Tuning a minibinder against a bacterial sigma factor

A phenylalanine ring sits among leucines, valines and isoleucines on the helices of our target, a sigma-70 family RNA polymerase sigma factor from Bacillales. Along with these greasy side chains, the site offers charged glutamates, arginines and lysines to a 66-residue minibinder. All structures and binding effects here are computed, and it would take experiments to confirm them.

Target sequence: MLDIYERHYEAIYQYILFLTTNPAIVDDFVQETFIRFYHTKQIQNEKVLLIRIARNLVYDHFRRKRLLKWLPLAKIDYKDEAPLPEELLLRSQEVQELYKALAKIKMNYREVIVLRSIEELSVKEVAHYLELSEVQVKNYTAQGLKVLRNIIGREADV

Starting binder: MKISKELFSKIQVPALVMYLLIVYSEYEEKGMDEETLQRKMDRVKKGFTPEQSKKALKRFFKIIND

Predicted complex (target, then binder):
């Protein structure tokens, strides 16, 4: 049980972080994902199941939020206790721009990009996990990257 | 949004992979020459450590060759 958590924690954390673009809620989603995983009796593939549980939790959260018409969580200011050193703050601005741009693209584009770039899943593996065709995965990747490029390009240099 | 030290450590390599993919997407769409592609790729890596760049390039090449 601890070995499964240690093997997959970073991957699931990053998946949820980049999918939700909201650091304040990620720890709660990660914890709930692993709790539900440990209560599952049939485990065919650890990573596949963990991703599916995490995805369902995130989509349920966003679905309820849309029904209630609450503001996007991306507007929440995340004031952490340990600010970055000045050198890392400059690098973090570029990372923040990408992170903010990712929050502006459609969830289905965002999810495909996150699974391919962060989880290192092949086109076939993403198609399997999301129940899409390989053509859809390739199209979502291309369209999502194009939209992302356009958002970032409005600030020049990319 | 402000980024803590812990949050920043978790998003650096993913962010670089996405930046490399964005540059490559432009190359595929607009057909820039390879020298321009390399210059843009080098500029994106400038903000990251060599170790981060190595990890990100491995993922990047896996993605574009898929």
């Amino acid at each position: 049980m601890l070995d499964i958590y240690e093997r997959h924690y970073e991957a699931i954390y990053q998946y949820i972080l980049f999918l939700t673009t909201n650091p304040a809620i990620v720890d709660d989603f990660v914890q709930e994902t692993f709790i539900r995983f440990y209560h599952t009796k049939q485990i065919q593939n650890e990573k596949v199941l963990l991703i599916r549980i995490a995805r369902n939790l995130v989509y349920d959260h966003f679905r309820r939020k849309r029904l209630l018409k609450w503001l996007p969580l991306a507007k929440i200011d995340y004031k952490d206790e340990a600010p970055l050193p000045e050198e890392l703050l400059l690098r973090s601005q570029e990372v923040q721009e990408l992170y903010k741009a990712l929050a502006k693209i459609k969830m289905n584009y965002r999810e495909v990009i996150v699974l391919r770039s962060i989880e290192e899943l092949s086109v076939k593996e993403v198609a399997h996990y999301l129940e899409l065709s390989e053509v859809q995965v390739k199209n979502y990747t291309a369209q999502g990257l194009k939209v992302l490029r356009n958002i970032i390009g409005r600030e020049a240099d990319v | 949004m402000k980024i803590s030290k812990e949050l920043f450590s978790k998003i650096q390599v993913p962010a670089l992979v996405m930046y490399l993919l964005i540059v490559y997407s432009e190359y595929e769409e607009k057909g820039m020459d390879e020298e321009t592609l390399q210059r843009k790729m080098d500029r994106v890596k400038k903000g990251f450590t060599p170790e981060q760049s190595k990890k990100a390039l491995k993922r990047f090449f896996k993605i574009i060759n898929d």

The binder lays its first helix across the site, with Ile11, Pro14 and Met18 meeting that ring, target Phe18. Farther along, binder Glu29 pairs with target Lys146 and Arg149, while the third helix and tail reach target Arg116 and Glu120. Each mutant changes one residue of the running best, initially this starting design, and is compared with it.

Mutant 1. I22M is predicted to be neutral. Binder Ile22, in the first helix, rests against target Leu148 and Arg149. The longer methionine keeps both and reaches target Ile152, but the binder shifts and its Phe8 loses contact with target Arg91 and Val95. Gains and losses may cancel, and isoleucine stays.

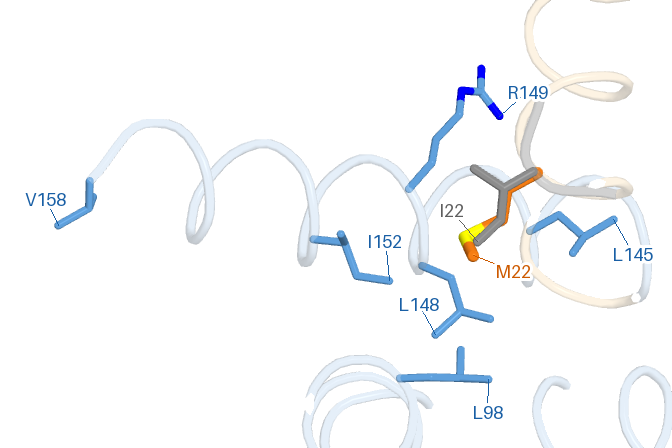
I22M near target Leu148, Arg149 and Ile152, with the old side chain gray, the new one orange and target residues blue. Dashes in these pictures mark polar contacts in a single prediction; only those that persist from model to model count as bonds in the text.

Mutant 2. L21V is expected to hurt binding. Both side chains touch target Leu145 from the first helix, but in the mutant, binder Ile11 and Met18 lose contact with target Phe18. Valine is shorter and less comfortable in a helix, which may disturb how the helix sits. Leucine is retained.

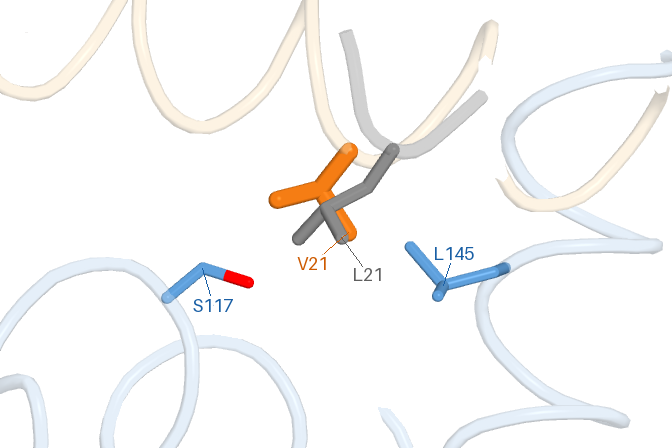
L21V beside target Ser117 and Leu145.

Mutant 3. M1S scores above the running best. In the binder's opening loop, methionine only grazes target Gln96, whereas serine hydrogen-bonds to the backbone of target Pro23. The binder also repositions, and its Lys10 gains a salt bridge with target Glu10. A small polar residue may help this end settle, though the bond and the shift cannot be credited separately. M1S is carried forward.

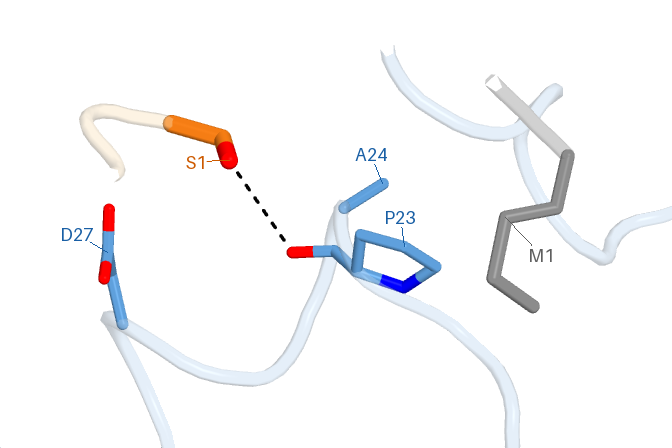
M1S near target Pro23, Ala24 and Asp27, with the old binder overlaid on the new pose.

Mutant 4. Q12M scores about level with the new running best. Glutamine at this first-helix position only skims target Arg91, Ser92 and Val95. Methionine makes fuller contact with that valine, a sensible hydrophobic pairing that brings no clear predicted gain. It is not kept.

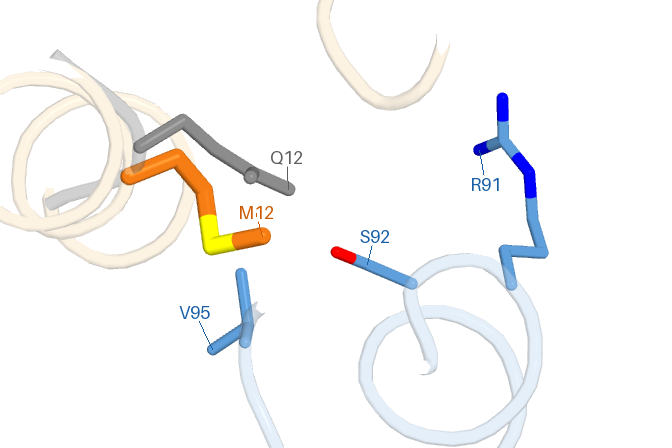
Q12M with target Arg91, Ser92 and Val95.

Mutant 5. S25M is disfavored by the calculation. Binder Ser25, in the first helix, touches target Leu145 and hydrogen-bonds to target Arg149 through both side chain and backbone. Methionine lies against target Leu145, Lys146 and Arg149 but gives up those bonds, and the salt bridge from binder Lys10 also disappears. Extra bulk seems a poor substitute for a polar partner to the arginine, so serine remains.

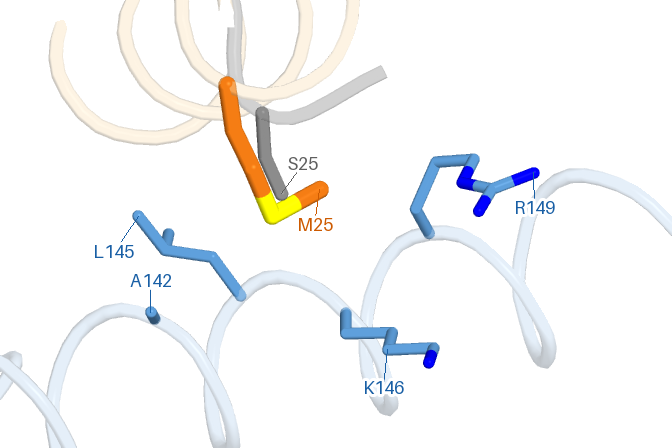
S25M among target Leu145, Lys146 and Arg149.

Mutant 6. Y19W leaves predicted binding about where it was. Binder Tyr19, midway along the first helix, contacts target Glu94, Leu98 and Ile152 and hydrogen-bonds to the backbones of the first two. Tryptophan preserves the bond to Glu94 and the contacts with Leu98 and Ile152, apparently doing much the same job. Tyrosine stays.

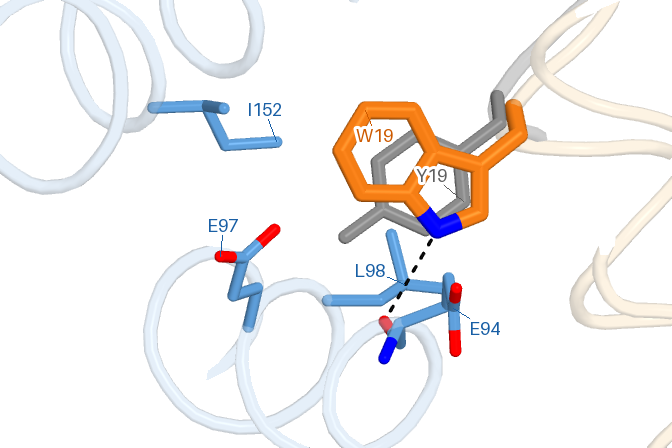
Y19W near target Glu94, Leu98 and Ile152.

Mutant 7. K30R is expected neither to help nor to hurt. Binder Lys30, late in the first helix, puts a positive charge near target Arg149. Arginine is positive too, so any repulsion presumably persists. The mutation is dropped.

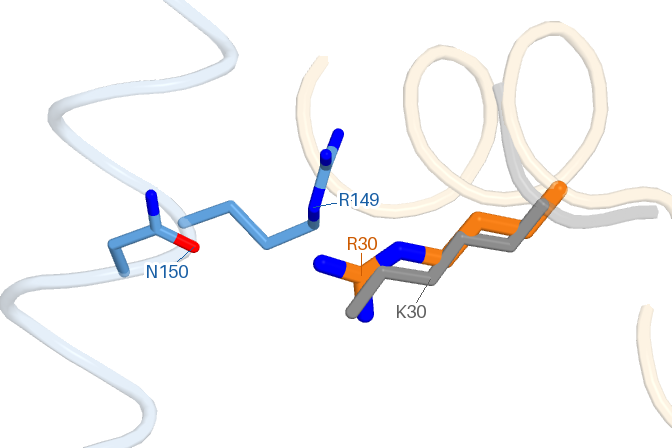
K30R beside target Arg149 and Asn150.

Mutant 8. M18Y gives a far poorer predicted binder. From the first helix, binder Met18 nestles among target Phe18, Leu98, Leu102, Ile113, Val114 and Ser117. Tyrosine keeps most of these neighbors, trading Val114 for Ile118, while the salt bridge between binder Lys10 and target Glu10 is lost. Probably this largely hydrophobic pocket suits a flexible chain much better than a rigid ring with a polar tip. Methionine is retained.

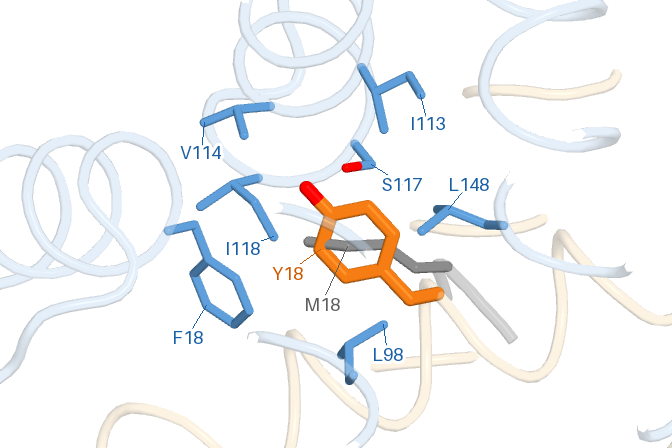
M18Y among target Phe18, Leu98, Ile113, Val114 and Ile118.

Mutant 9. P14T is predicted to be beneficial. Binder Pro14 sits within the first helix against target Phe18, Ser117 and Ile118. Threonine holds these contacts and adds a hydrogen bond to target Gln14, while the backbone of binder Ile3 gains bonds to target Glu87 and Arg91. Replacing proline also restores a backbone amide hydrogen, which may steady the helix. P14T joins M1S in the running best.

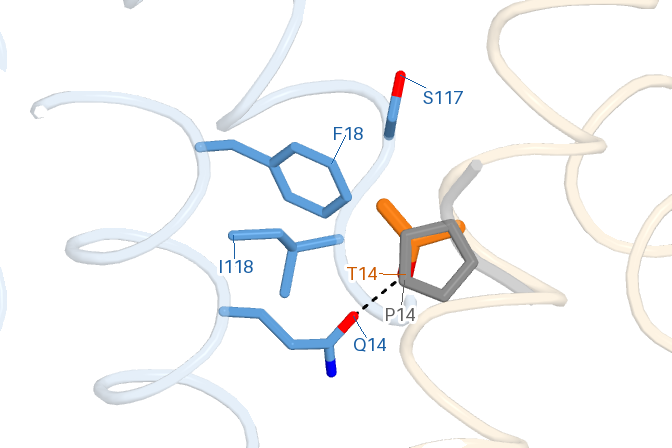
P14T with target Gln14, Phe18, Ser117 and Ile118.

Mutant 10. Q12M, now tried alongside Thr14 in the binder, is again neutral in the calculation. Where glutamine brushes target Ser92 and Val95, methionine leans on the serine. The backbone bonds from binder Ile3 disappear with little apparent cost. Glutamine stays.

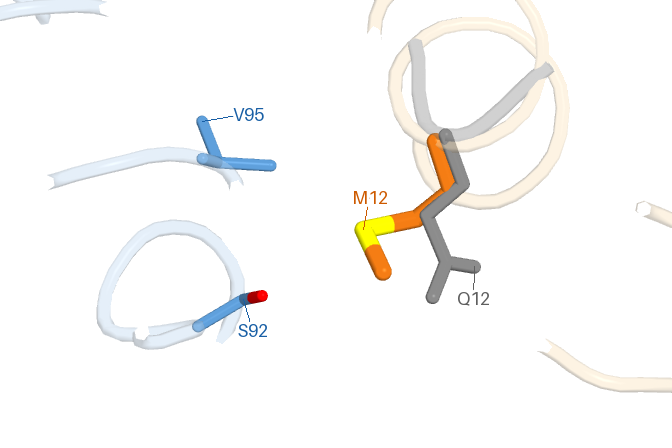
Q12M beside target Ser92 and Val95.

Mutant 11. D33S makes little predicted difference. The position lies in a binder loop, and neither aspartate nor serine makes lasting contact with the target. That probably explains why removing the charge matters so little. The running best is unchanged.

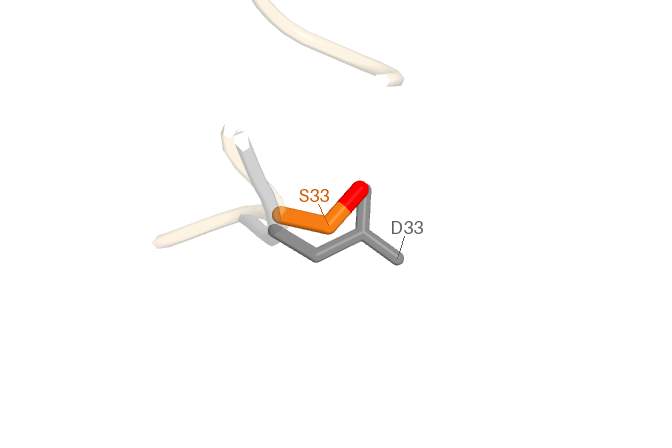
D33S, with no target residue close enough to draw.

Mutant 12. A15V scores on a par with the running best. Binder Ala15, in the first helix, scarcely reaches target Val95 and Leu98. Valine contacts both, plus target Phe18, although binder Tyr19 loses its bond to the backbone of target Leu98. There seems to be room for a larger residue but little reward, and alanine remains.

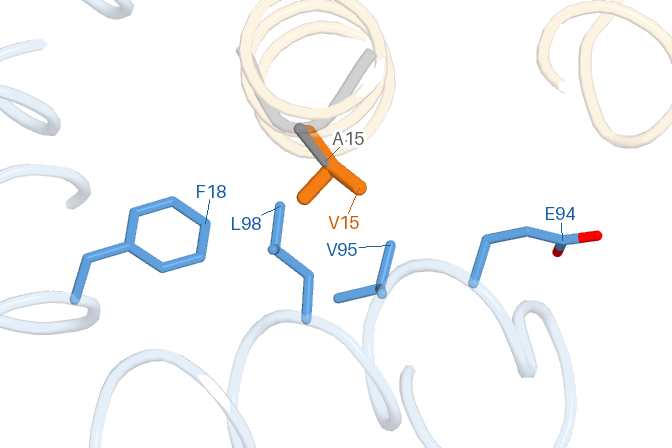
A15V near target Phe18, Val95 and Leu98.

Mutant 13. Y19K is neither favored nor disfavored by the calculation. Lysine gives up tyrosine's hydrogen bonds to the target backbone and its contact with target Leu98. It still touches target Glu94 and forms a salt bridge with target Glu97. Positive charge suits these acidic neighbors, but the exchange offers no clear advantage and is not adopted.

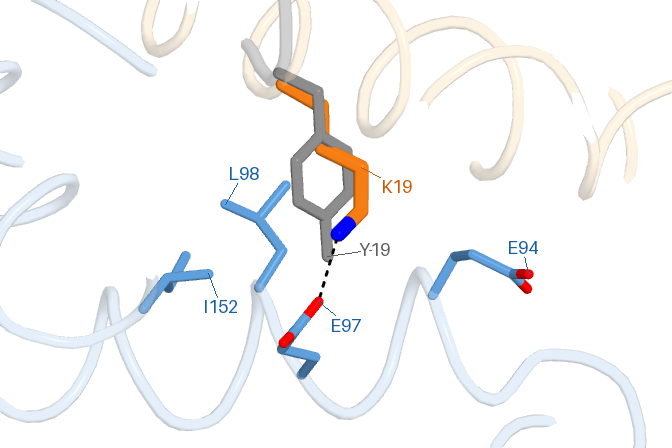
Y19K with target Glu94, Glu97 and Leu98.

Mutant 14. F8Q is predicted to be neutral. Early in the first helix, binder Phe8 lies against target Leu88, Arg91 and Ser92, whereas glutamine merely grazes target Glu87. The contacts do not explain why losing the ring costs so little, and this patch may simply contribute less than it appears to. Phenylalanine stays.

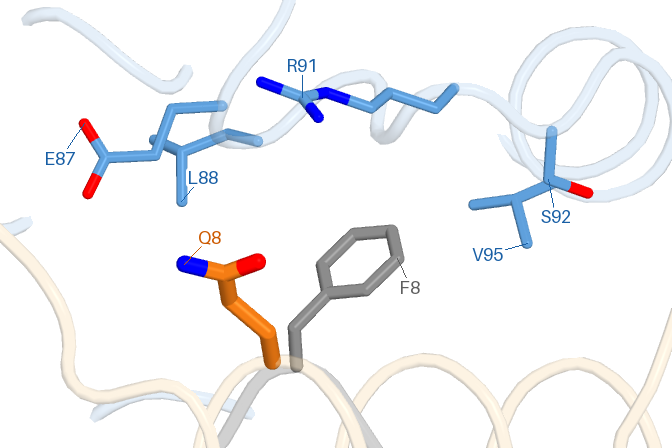
F8Q near target Glu87, Leu88, Arg91 and Ser92.

Mutant 15. T14V scores about the same as the running best. Valine has threonine's branched shape and keeps its contacts with target Phe18, Ser117 and Ile118, but lacks the hydroxyl that bonds to target Gln14. This suggests that the earlier gain owes more to replacing proline, or to the branched shape, than to that hydrogen bond. Threonine is retained.

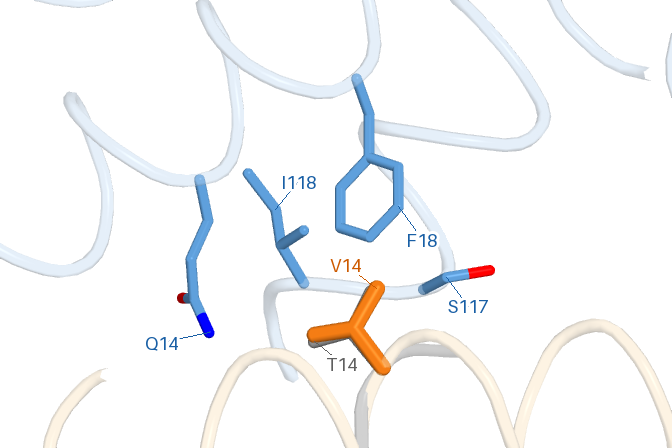
T14V among target Gln14, Phe18, Ser117 and Ile118.

Mutant 16. A15T is expected to leave binding much as it is. Threonine turns alanine's faint contacts with target Val95 and Leu98 into fuller ones and also reaches target Glu94. As with valine here, filling more space seems tolerated without being useful. The mutation is set aside.

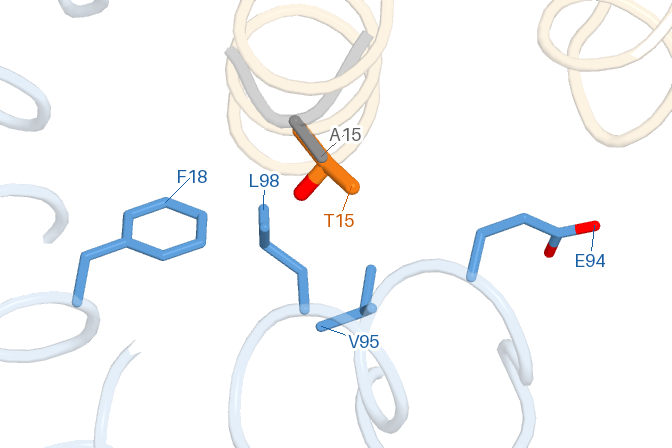
A15T beside target Glu94, Val95 and Leu98.

Mutant 17. Y19S comes out neutral in the calculation. Serine loses tyrosine's packing and hydrogen bonds with target Glu94 and Leu98, leaving only a light touch on the leucine. Since tryptophan, lysine and serine all fare about as well as tyrosine, this position probably carries little of the predicted binding. The running best stands.

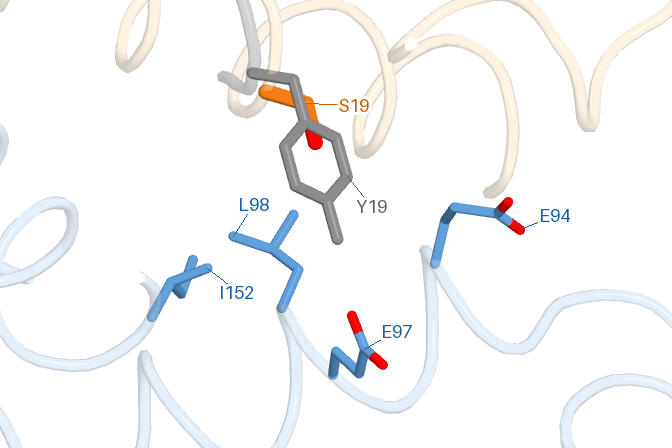
Y19S near target Glu94, Glu97 and Leu98.

The best design overall is mutant 9, which combines M1S and P14T. It is a far better predicted binder than the starting design, and its interface is modelled with confidence.

Final binder: SKISKELFSKIQVTALVMYLLIVYSEYEEKGMDEETLQRKMDRVKKGFTPEQSKKALKRFFKIIND

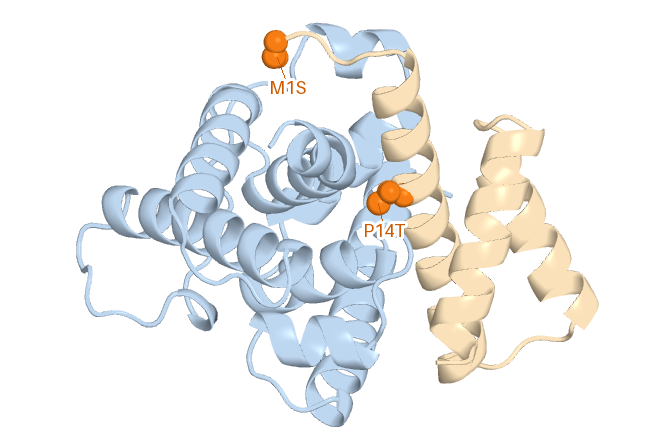
The final complex, with the target pale blue, the binder pale orange and the side chains changed by M1S and P14T as orange spheres.

For this target, the predictions favor a helix that presents nonaromatic, mostly hydrophobic side chains to the surface running from target Phe18 to Leu145. The strongest preference is at binder position 18, where flexible methionine far outscores tyrosine. Leucine is favored over valine at binder position 21, and threonine or valine looks preferable to proline at position 14. Binder Ile11 and the third helix also contact the target in the model, but their importance is untested.

Small polar residues are favored at two places: binder Ser1, which bonds to the backbone of target Pro23, and binder Ser25, which bonds to target Arg149. Binder positions 8, 12, 15, 19, 22, 30 and 33 tolerate the substitutions tried, so an added contact alone is a weak reason to expect tighter binding. The calculations argue against a bulky polar ring in the hydrophobic pocket, a shortened side chain at binder position 21, a long greasy one at position 25, and proline at position 14 of the helix that carries the interface.